# A nanobody meets a LytTR domain, swap by swap

The starting design was a nanobody modelled with its three binding loops against a LytTR family DNA-binding domain-containing protein from Hallella sp. Nothing was tested at the bench: every structure and every effect on binding here is a prediction.

Target: MVLLSMKKLEERLKPHNFLRIHKSYIINMRHFLEMNRTRVTLDSQVVLPFGDSYREKLNSYITSKLLGR

Starting nanobody: QVQLQESGGGLVQAGGSLRLSCTYSGQTSGILKFGWFRQAPGKERETVATIYVVNDRTQYADAVKGRFTISRDNAKDTVYLEMNSLKPEDTAVYYCASGYLGSPPGRWDNWGQGTQVTVSS

The predicted pose of the binder on its target:
């Protein structure tokens, strides 16, 4: 078994539509549903916190996928 | 303001099919999700189906799973509800709604006027 840092894991998963949202969580954005100020909701009723330092990256990802004119 | 307009409702025999359309226009910036809702006479309005814009994930009420399909077509600015194997208990006014990123969970910010679906035996 090879232990990977969160940074290395994030780099390996980035091409596969994964996004780091917390010091301890990387999520598959295929399962993302919605977010509020402190939490992300995924399908199957999973709710996770996201860290303040990850907020801008998360918002940028989501905004790039939203409708906008 | 975003405007939502439903169409495609009508009278159909049990076992039949209908496709509802919801065309959206105006200021669509920030829309995260679309939903179809229905309200039958004497009943509370209920969620029928939801589609999330980021990844096209869908959720359905138990009563319609396997029979209804929500989808969207960005080129036509339209959200659809394909309704198959219709039953008399599906009779209701159907509403399209949208929700914005950052709104409280469960909040739907904009609503259409509704379209009547009547399923006869």
């Amino acid at each position: 078994m090879v232990l990977l840092s969160m940074k290395k894991l994030e780099e390996r998963l980035k091409p596969h539509n994964f996004l780091r949202i917390h010091k301890s969580y990387i999520i598959n954005m295929r399962h993302f549903l919605e977010m509020n100020r402190t939490r992300v909701t995924l399908d199957s009723q999973v709710v996770l916190p996201f860290g303040d330092s990850y907020r801008e990256k998360l918002n940028s990802y989501i905004t790039s996928k939203l409708l906008g004119r | 303001q975003v405007q939502l307009q439903e169409s495609g409702g009508g009278l159909v025999q049990a076992g039949g099919s209908l496709r509802l359309s919801c065309t959206y226009s105006g200021q669509t910036s920030g829309i995260l999700k679309f939903g179809w809702f229905r309200q039958a006479p004497g009943k509370e309005r209920e969620t029928v189906a939801t589609i999330y814009v980021v990844n096209d994930r869908t959720q359905y009420a138990d009563a319609v799973k396997g029979r209804f399909t929500i989808s969207r077509d960005n080129a036509k600015d339209t959200v659809y509800l394909e309704m198959n194997s219709l039953k008399p208990e599906d009779t209701a006014v159907y509403y399209c709604a949208s929700g914005y990123l950052g709104s409280p969970p469960g909040r739907w910010d904009n609503w259409g006027q509704g379209t009547q679906v009547t399923v006869s035996s």

Numbering runs sequentially along each chain, not by an antibody scheme. Binder K33 in CDR1 formed a salt bridge with target E34, CDR2 lay along target residues 29 to 34, and L101 in CDR3 met target M35, I62 and L66. Binder Y24, I31, F34 and V53 gathered around target L67. Each variant was built on the parent, meaning the best design so far, and compared with it.

## CDR1 and CDR2 along the target's 30s

The first variant swapped L to M at position 32 and N to L at position 55. Binder L32 had touched target E34 and L66, while N55 hydrogen-bonded to the backbone of target M29, R30 and F32. The complex was predicted to be looser than the parent's. Its pose was too uncertain to read contacts from. Leucine cannot make asparagine's side-chain hydrogen bonds, a possible cause, though either swap could be responsible.

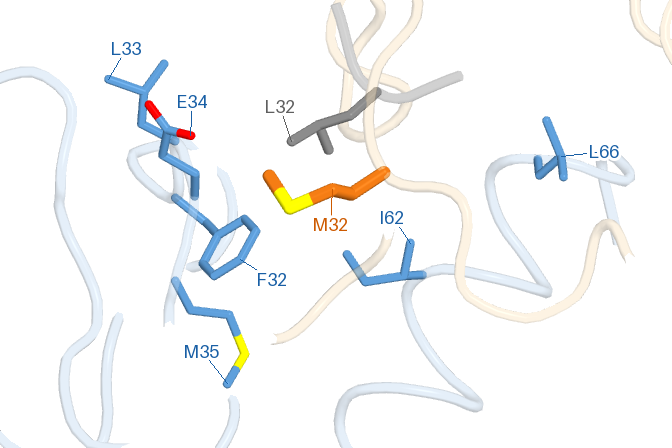
L to M at position 32, with the old side chain gray, the new one orange and target residues, including E34 and L66, blue. Dashes in these pictures mark polar contacts in a single prediction; the text follows the consensus of the predictions, so the two can differ.

Next came R to K at position 57. The arginine had hydrogen-bonded to target H31 and the R30 backbone, rested on L33 and formed a salt bridge with D43. The modelled grip was about the same. The pose shifted and those hydrogen bonds went, but lysine kept the salt bridge and L33 contact, perhaps enough to compensate.

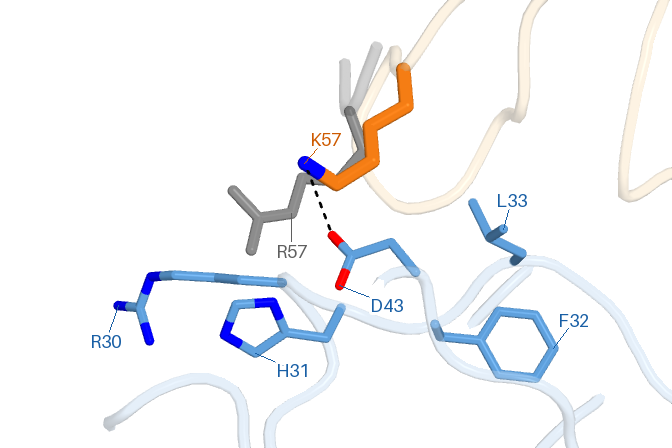
R to K at position 57, near target R30, H31, L33 and D43.

## CDR3 and the target's strands

One variant paired P to S at position 104 with P to F at position 105. The first proline had no lasting contact, and the second only grazed target E34 and N36. Predicted binding improved, making this the new parent. S104 merely brushed target E34, but F105 spread across E34, M35, N36, R39, V40 and T41, and the binder's G106 backbone gained a hydrogen bond to E34. The broad ring plausibly covered surface that proline could not reach, though both swaps came together.

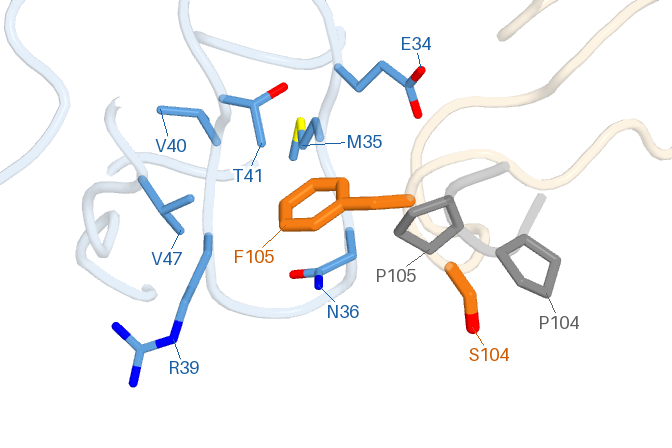
P to S at position 104 and P to F at position 105, beside target E34, M35, N36 and T41.

## The helix end and the strand face

The swap of V to I at position 53 enlarged a side chain resting on target L66. The complex was likely no different in strength. Isoleucine touched the same residue, its extra carbon apparently adding little.

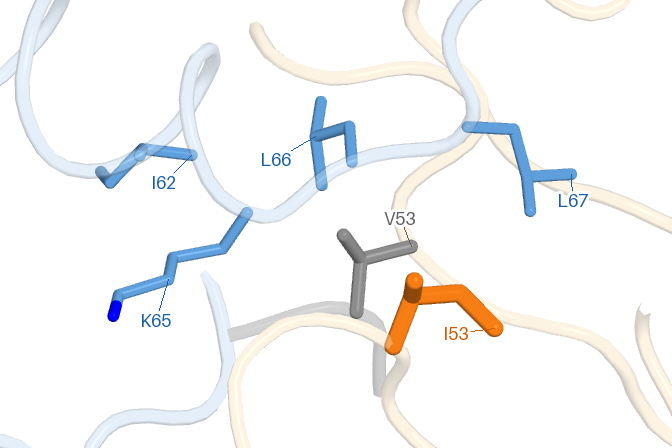
V to I at position 53, near target L66 and L67.

Another variant combined V to L at position 54, which touched target F32 and K65, with F to R at position 105, the ring on the strands. Its predicted grip was looser. L54 kept valine's partners, but R105 only skimmed target E34, T41, Q45 and V47, and hydrogen bonds from binder N55 to target M29 and from G106 to E34 disappeared. Losing the flat ring seems the likelier cause.

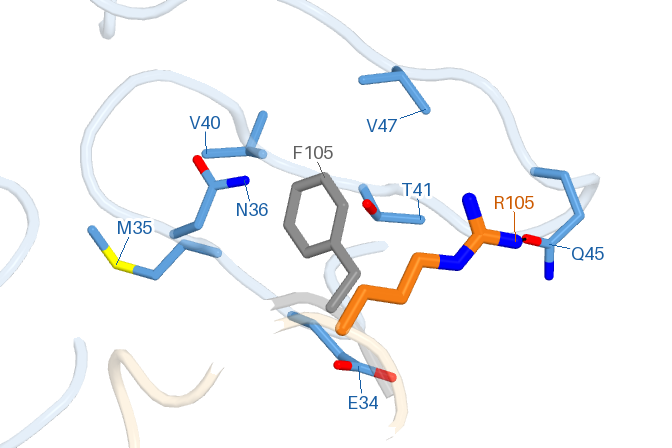
F to R at position 105, near target E34, T41, Q45 and V47.

Then came L to I at position 32, where leucine leaned on target E34. Computed binding was essentially unchanged. Isoleucine met target L66 instead and binder G106 lost its bond to E34, apparently an even trade overall.

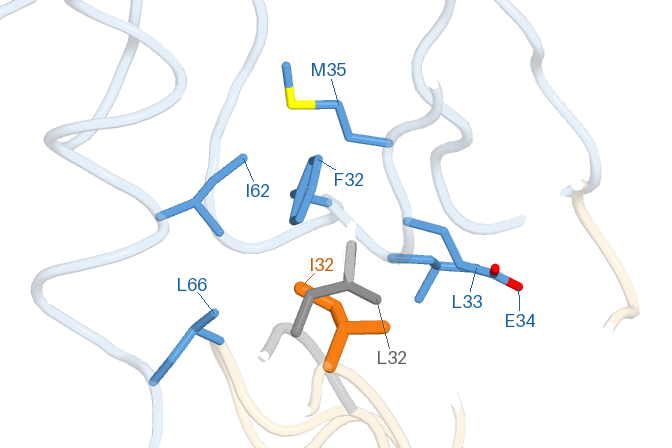
L to I at position 32, near target E34 and L66.

A single swap, F to L at position 105, replaced the ring spanning the target's strands. The complex was predicted to be looser. Leucine held target E34, M35 and N36 but lost R39, V40 and T41, suggesting that this patch needed reach as well as hydrophobicity.

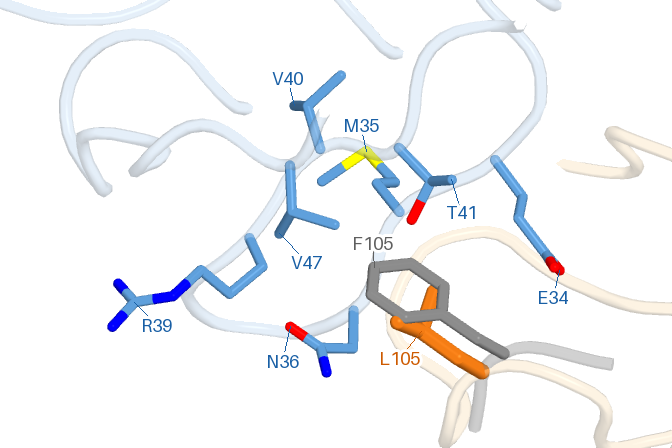
F to L at position 105, beside target E34, N36, R39, V40 and T41.

F to L at position 105 was then joined by G to Y at position 102, where glycine had scarcely met target M35. The modelled grip was looser than the parent's. Y102 lay against target M35, N36 and R37, bonded backbone to backbone with M35 and hydrogen-bonded to N59. Those additions apparently could not offset leucine's smaller footprint.

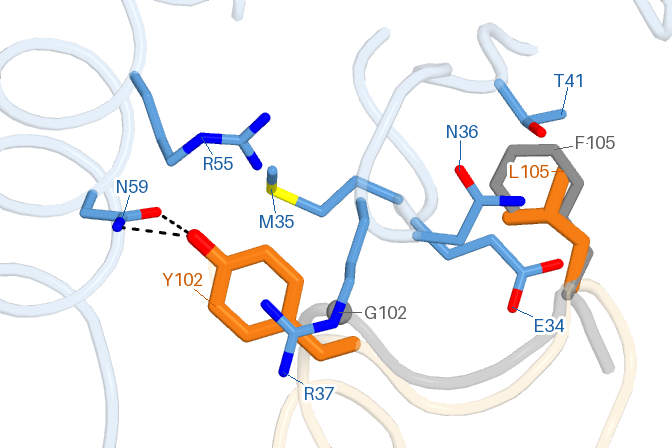
G to Y at position 102 and F to L at position 105, near target M35, N36, R37 and N59.

## Around target E34 and D43

The next pair was L to E at position 32, beside target E34, and R to N at position 57, the salt-bridge partner of target D43. Predicted binding fell sharply. The pose shifted, binder E32 sat close to the like-charged target E34 despite bonding to the M35 backbone, and N57 kept only a hydrogen bond to D43. Repulsion and the lost salt bridge probably both hurt.

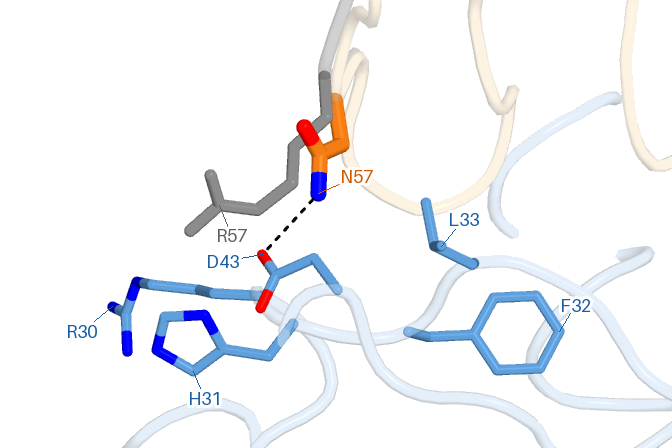
R to N at position 57, near target H31, L33 and D43.

Three swaps came together: G to T at position 102, S to L at position 104 and G to L at position 106. The first two old residues had brushed target M35 and E34 respectively, and the G106 backbone had hydrogen-bonded to E34. The complex was likely much looser. That bond vanished, and none of the new residues made more than glancing contact. Glycine permits backbone angles that others resist, so the loop may have been strained.

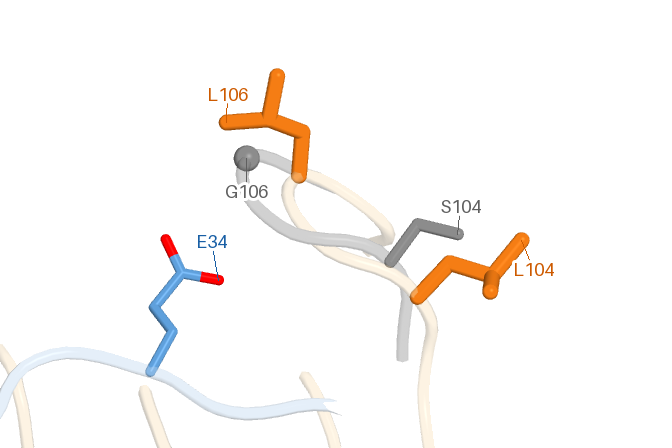
S to L at position 104 and G to L at position 106, near target E34.

## CDR3 near target M35 and N59

L to W at position 101, which rested on target I62, accompanied F to L at position 105 on the strands. The predicted grip was looser. W101 reached target M35, R55 and N59, hydrogen-bonding to the last, but left I62. L105 again covered less surface, and since that swap hurt alone, tryptophan's own effect was unclear.

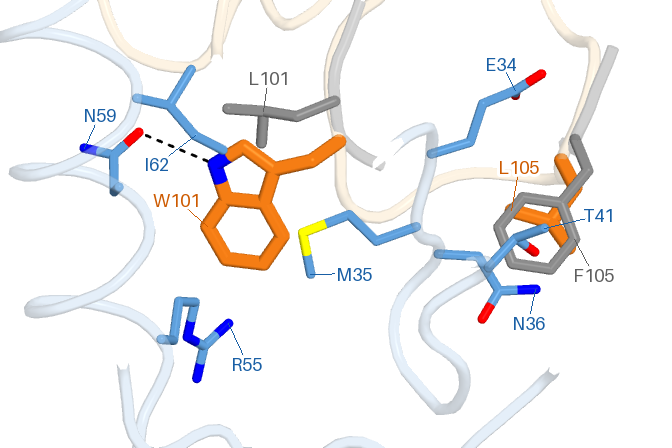
L to W at position 101 and F to L at position 105, near target M35, R55, N59 and I62.

Another variant made L to I at position 32, Y to K at position 100 and G to Y at position 102. L32 had touched target E34, Y100 nothing consistently, and G102 just the edge of target M35. Computed binding improved, and this became the parent. I32 met target E34 and L66, K100 found no stable partner, and Y102 again lay along M35 to R37, bonding to N59 and the M35 backbone. With F105 in place, tyrosine is a plausible contributor, but it was never tested alone.

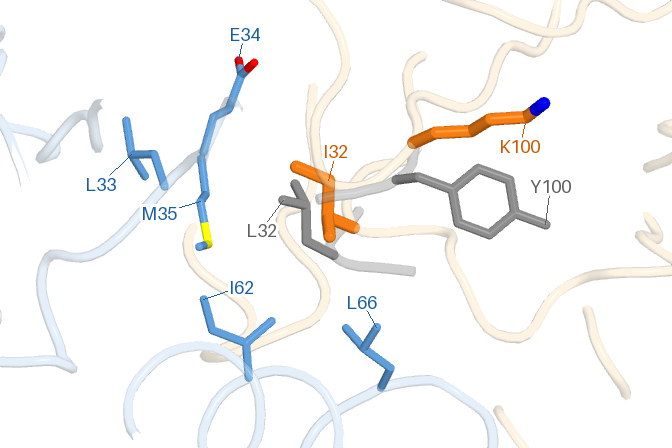
L to I at position 32 and Y to K at position 100, with target E34, M35 and L66.

S to A at position 104, which grazed target E34, came with F to G at position 105, the strand-covering ring. The complex was predicted to be looser. Neither new residue held the target steadily, consistent with the cost of shrinking F105 earlier.

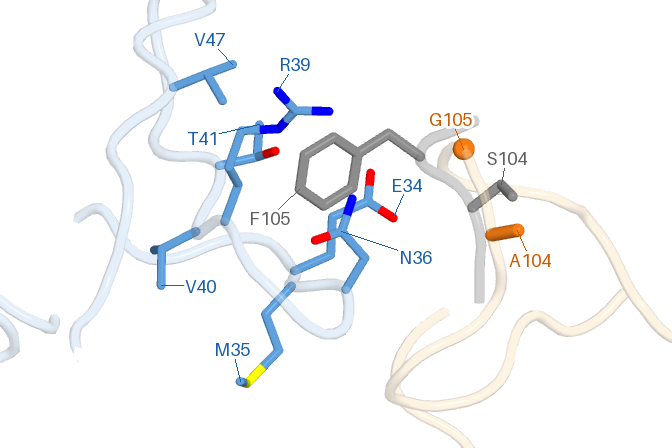
S to A at position 104 and F to G at position 105, beside target E34, N36 and T41.

## CDR2 against the helices

The next variant swapped V to Y at position 54, Y to D at position 102 and S to T at position 103. V54 had touched target F32 and K65, Y102 had bonded to M35 and N59, and S103 had skimmed M35 and N36. The modelled grip loosened. Y54 added target M29, I62 and L66, and T103 behaved like serine, but D102 lost tyrosine's bonds and binder N55 lost its bond to M29. The losses seemingly outweighed the extra coverage.

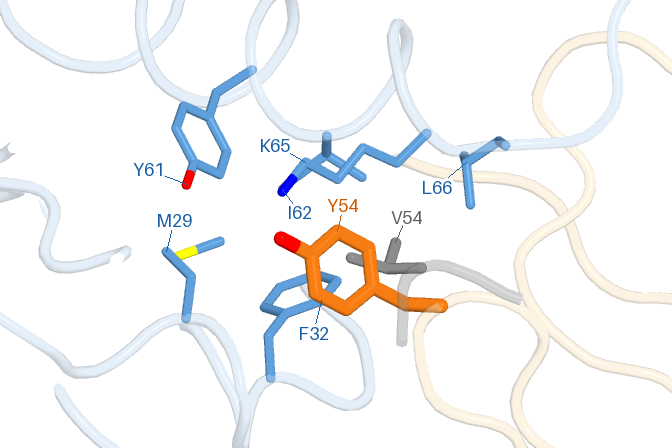
V to Y at position 54, among target M29, F32, I62, K65 and L66.

V to P at position 54 changed that same neighbor of target F32 and K65. Predicted binding stayed about level. Proline kept F32 and traded K65 for L66, so another compact nonpolar residue seemed to serve.

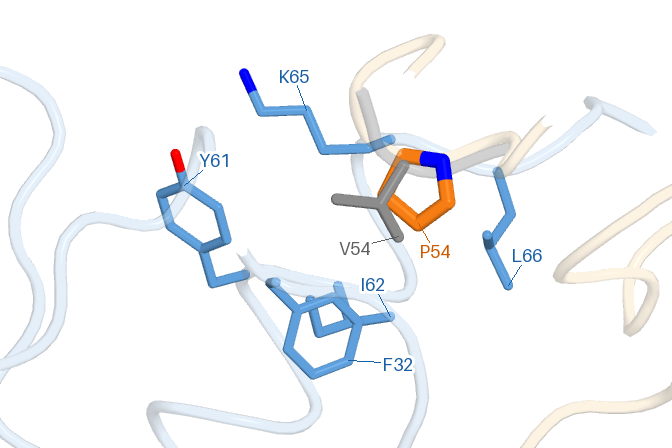
V to P at position 54, near target F32, K65 and L66.

N to Y at position 55 was paired with G to L at position 106. N55 had bonded to the backbone of target M29, R30 and F32, and G106 to target E34. The complex was likely looser. Y55 lay against target M29, R30 and K65 and hydrogen-bonded to Y61, while L106 had no lasting contact. The original hydrogen bonds were gone at both positions, so either swap could explain the drop.

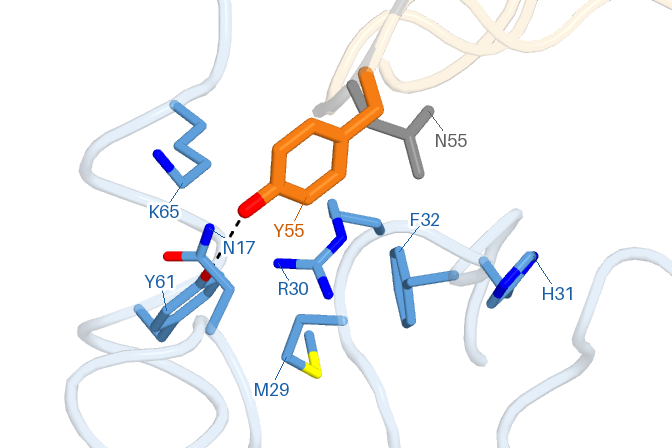
N to Y at position 55, near target M29, R30, Y61 and K65.

Then came V to L at position 53, where valine sat against target L66. The predicted grip was tighter, and the swap was kept. Leucine met target L67 instead, and binder R57 regained a hydrogen bond to H31. Since isoleucine had made no difference in an earlier parent, shape may have mattered more than size.

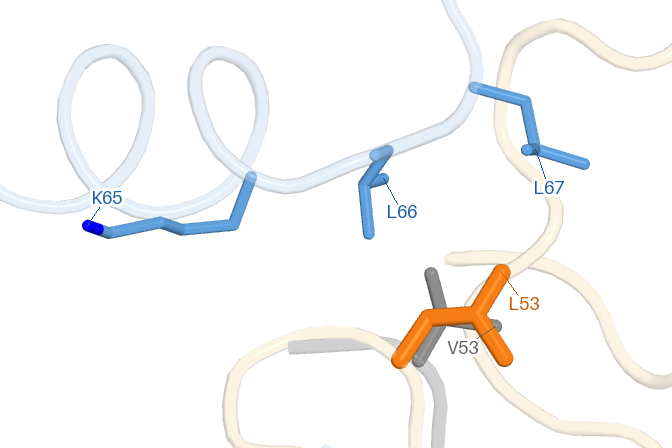
V to L at position 53, near target K65, L66 and L67.

## What this target wants

That last variant was the best overall, predicted to bind far better than the start, with a confidently modelled interface. It carried I32, L53, K100, Y102, S104 and F105.

Final nanobody: QVQLQESGGGLVQAGGSLRLSCTYSGQTSGIIKFGWFRQAPGKERETVATIYLVNDRTQYADAVKGRFTISRDNAKDTVYLEMNSLKPEDTAVYYCASGKLYSSFGRWDNWGQGTQVTVSS

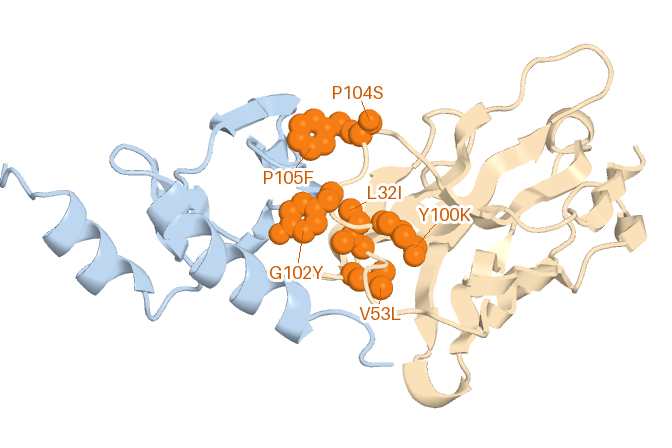
The final complex, with the target pale blue, the binder pale orange and side chains that differ from the start as orange spheres.

The predictions favor a broad aromatic side chain at binder position 105, covering the target from E34 to T41, and leucine at 53 against target L67. Both had support from single swaps. They also lean toward tyrosine at 102, beside target M35 and N59, though that evidence came from combined swaps.

Elsewhere they favor keeping a positive charge at 57 for target D43, asparagine at 55 for the target's backbone, glycine at 106, and modest nonpolar side chains at 32 and 54. Binder K33, paired with target E34, was never varied. The things to avoid are shrinking F105, placing an acid beside target E34, and trading backbone hydrogen bonds for bulk, since touching more of the target did not reliably improve predicted binding.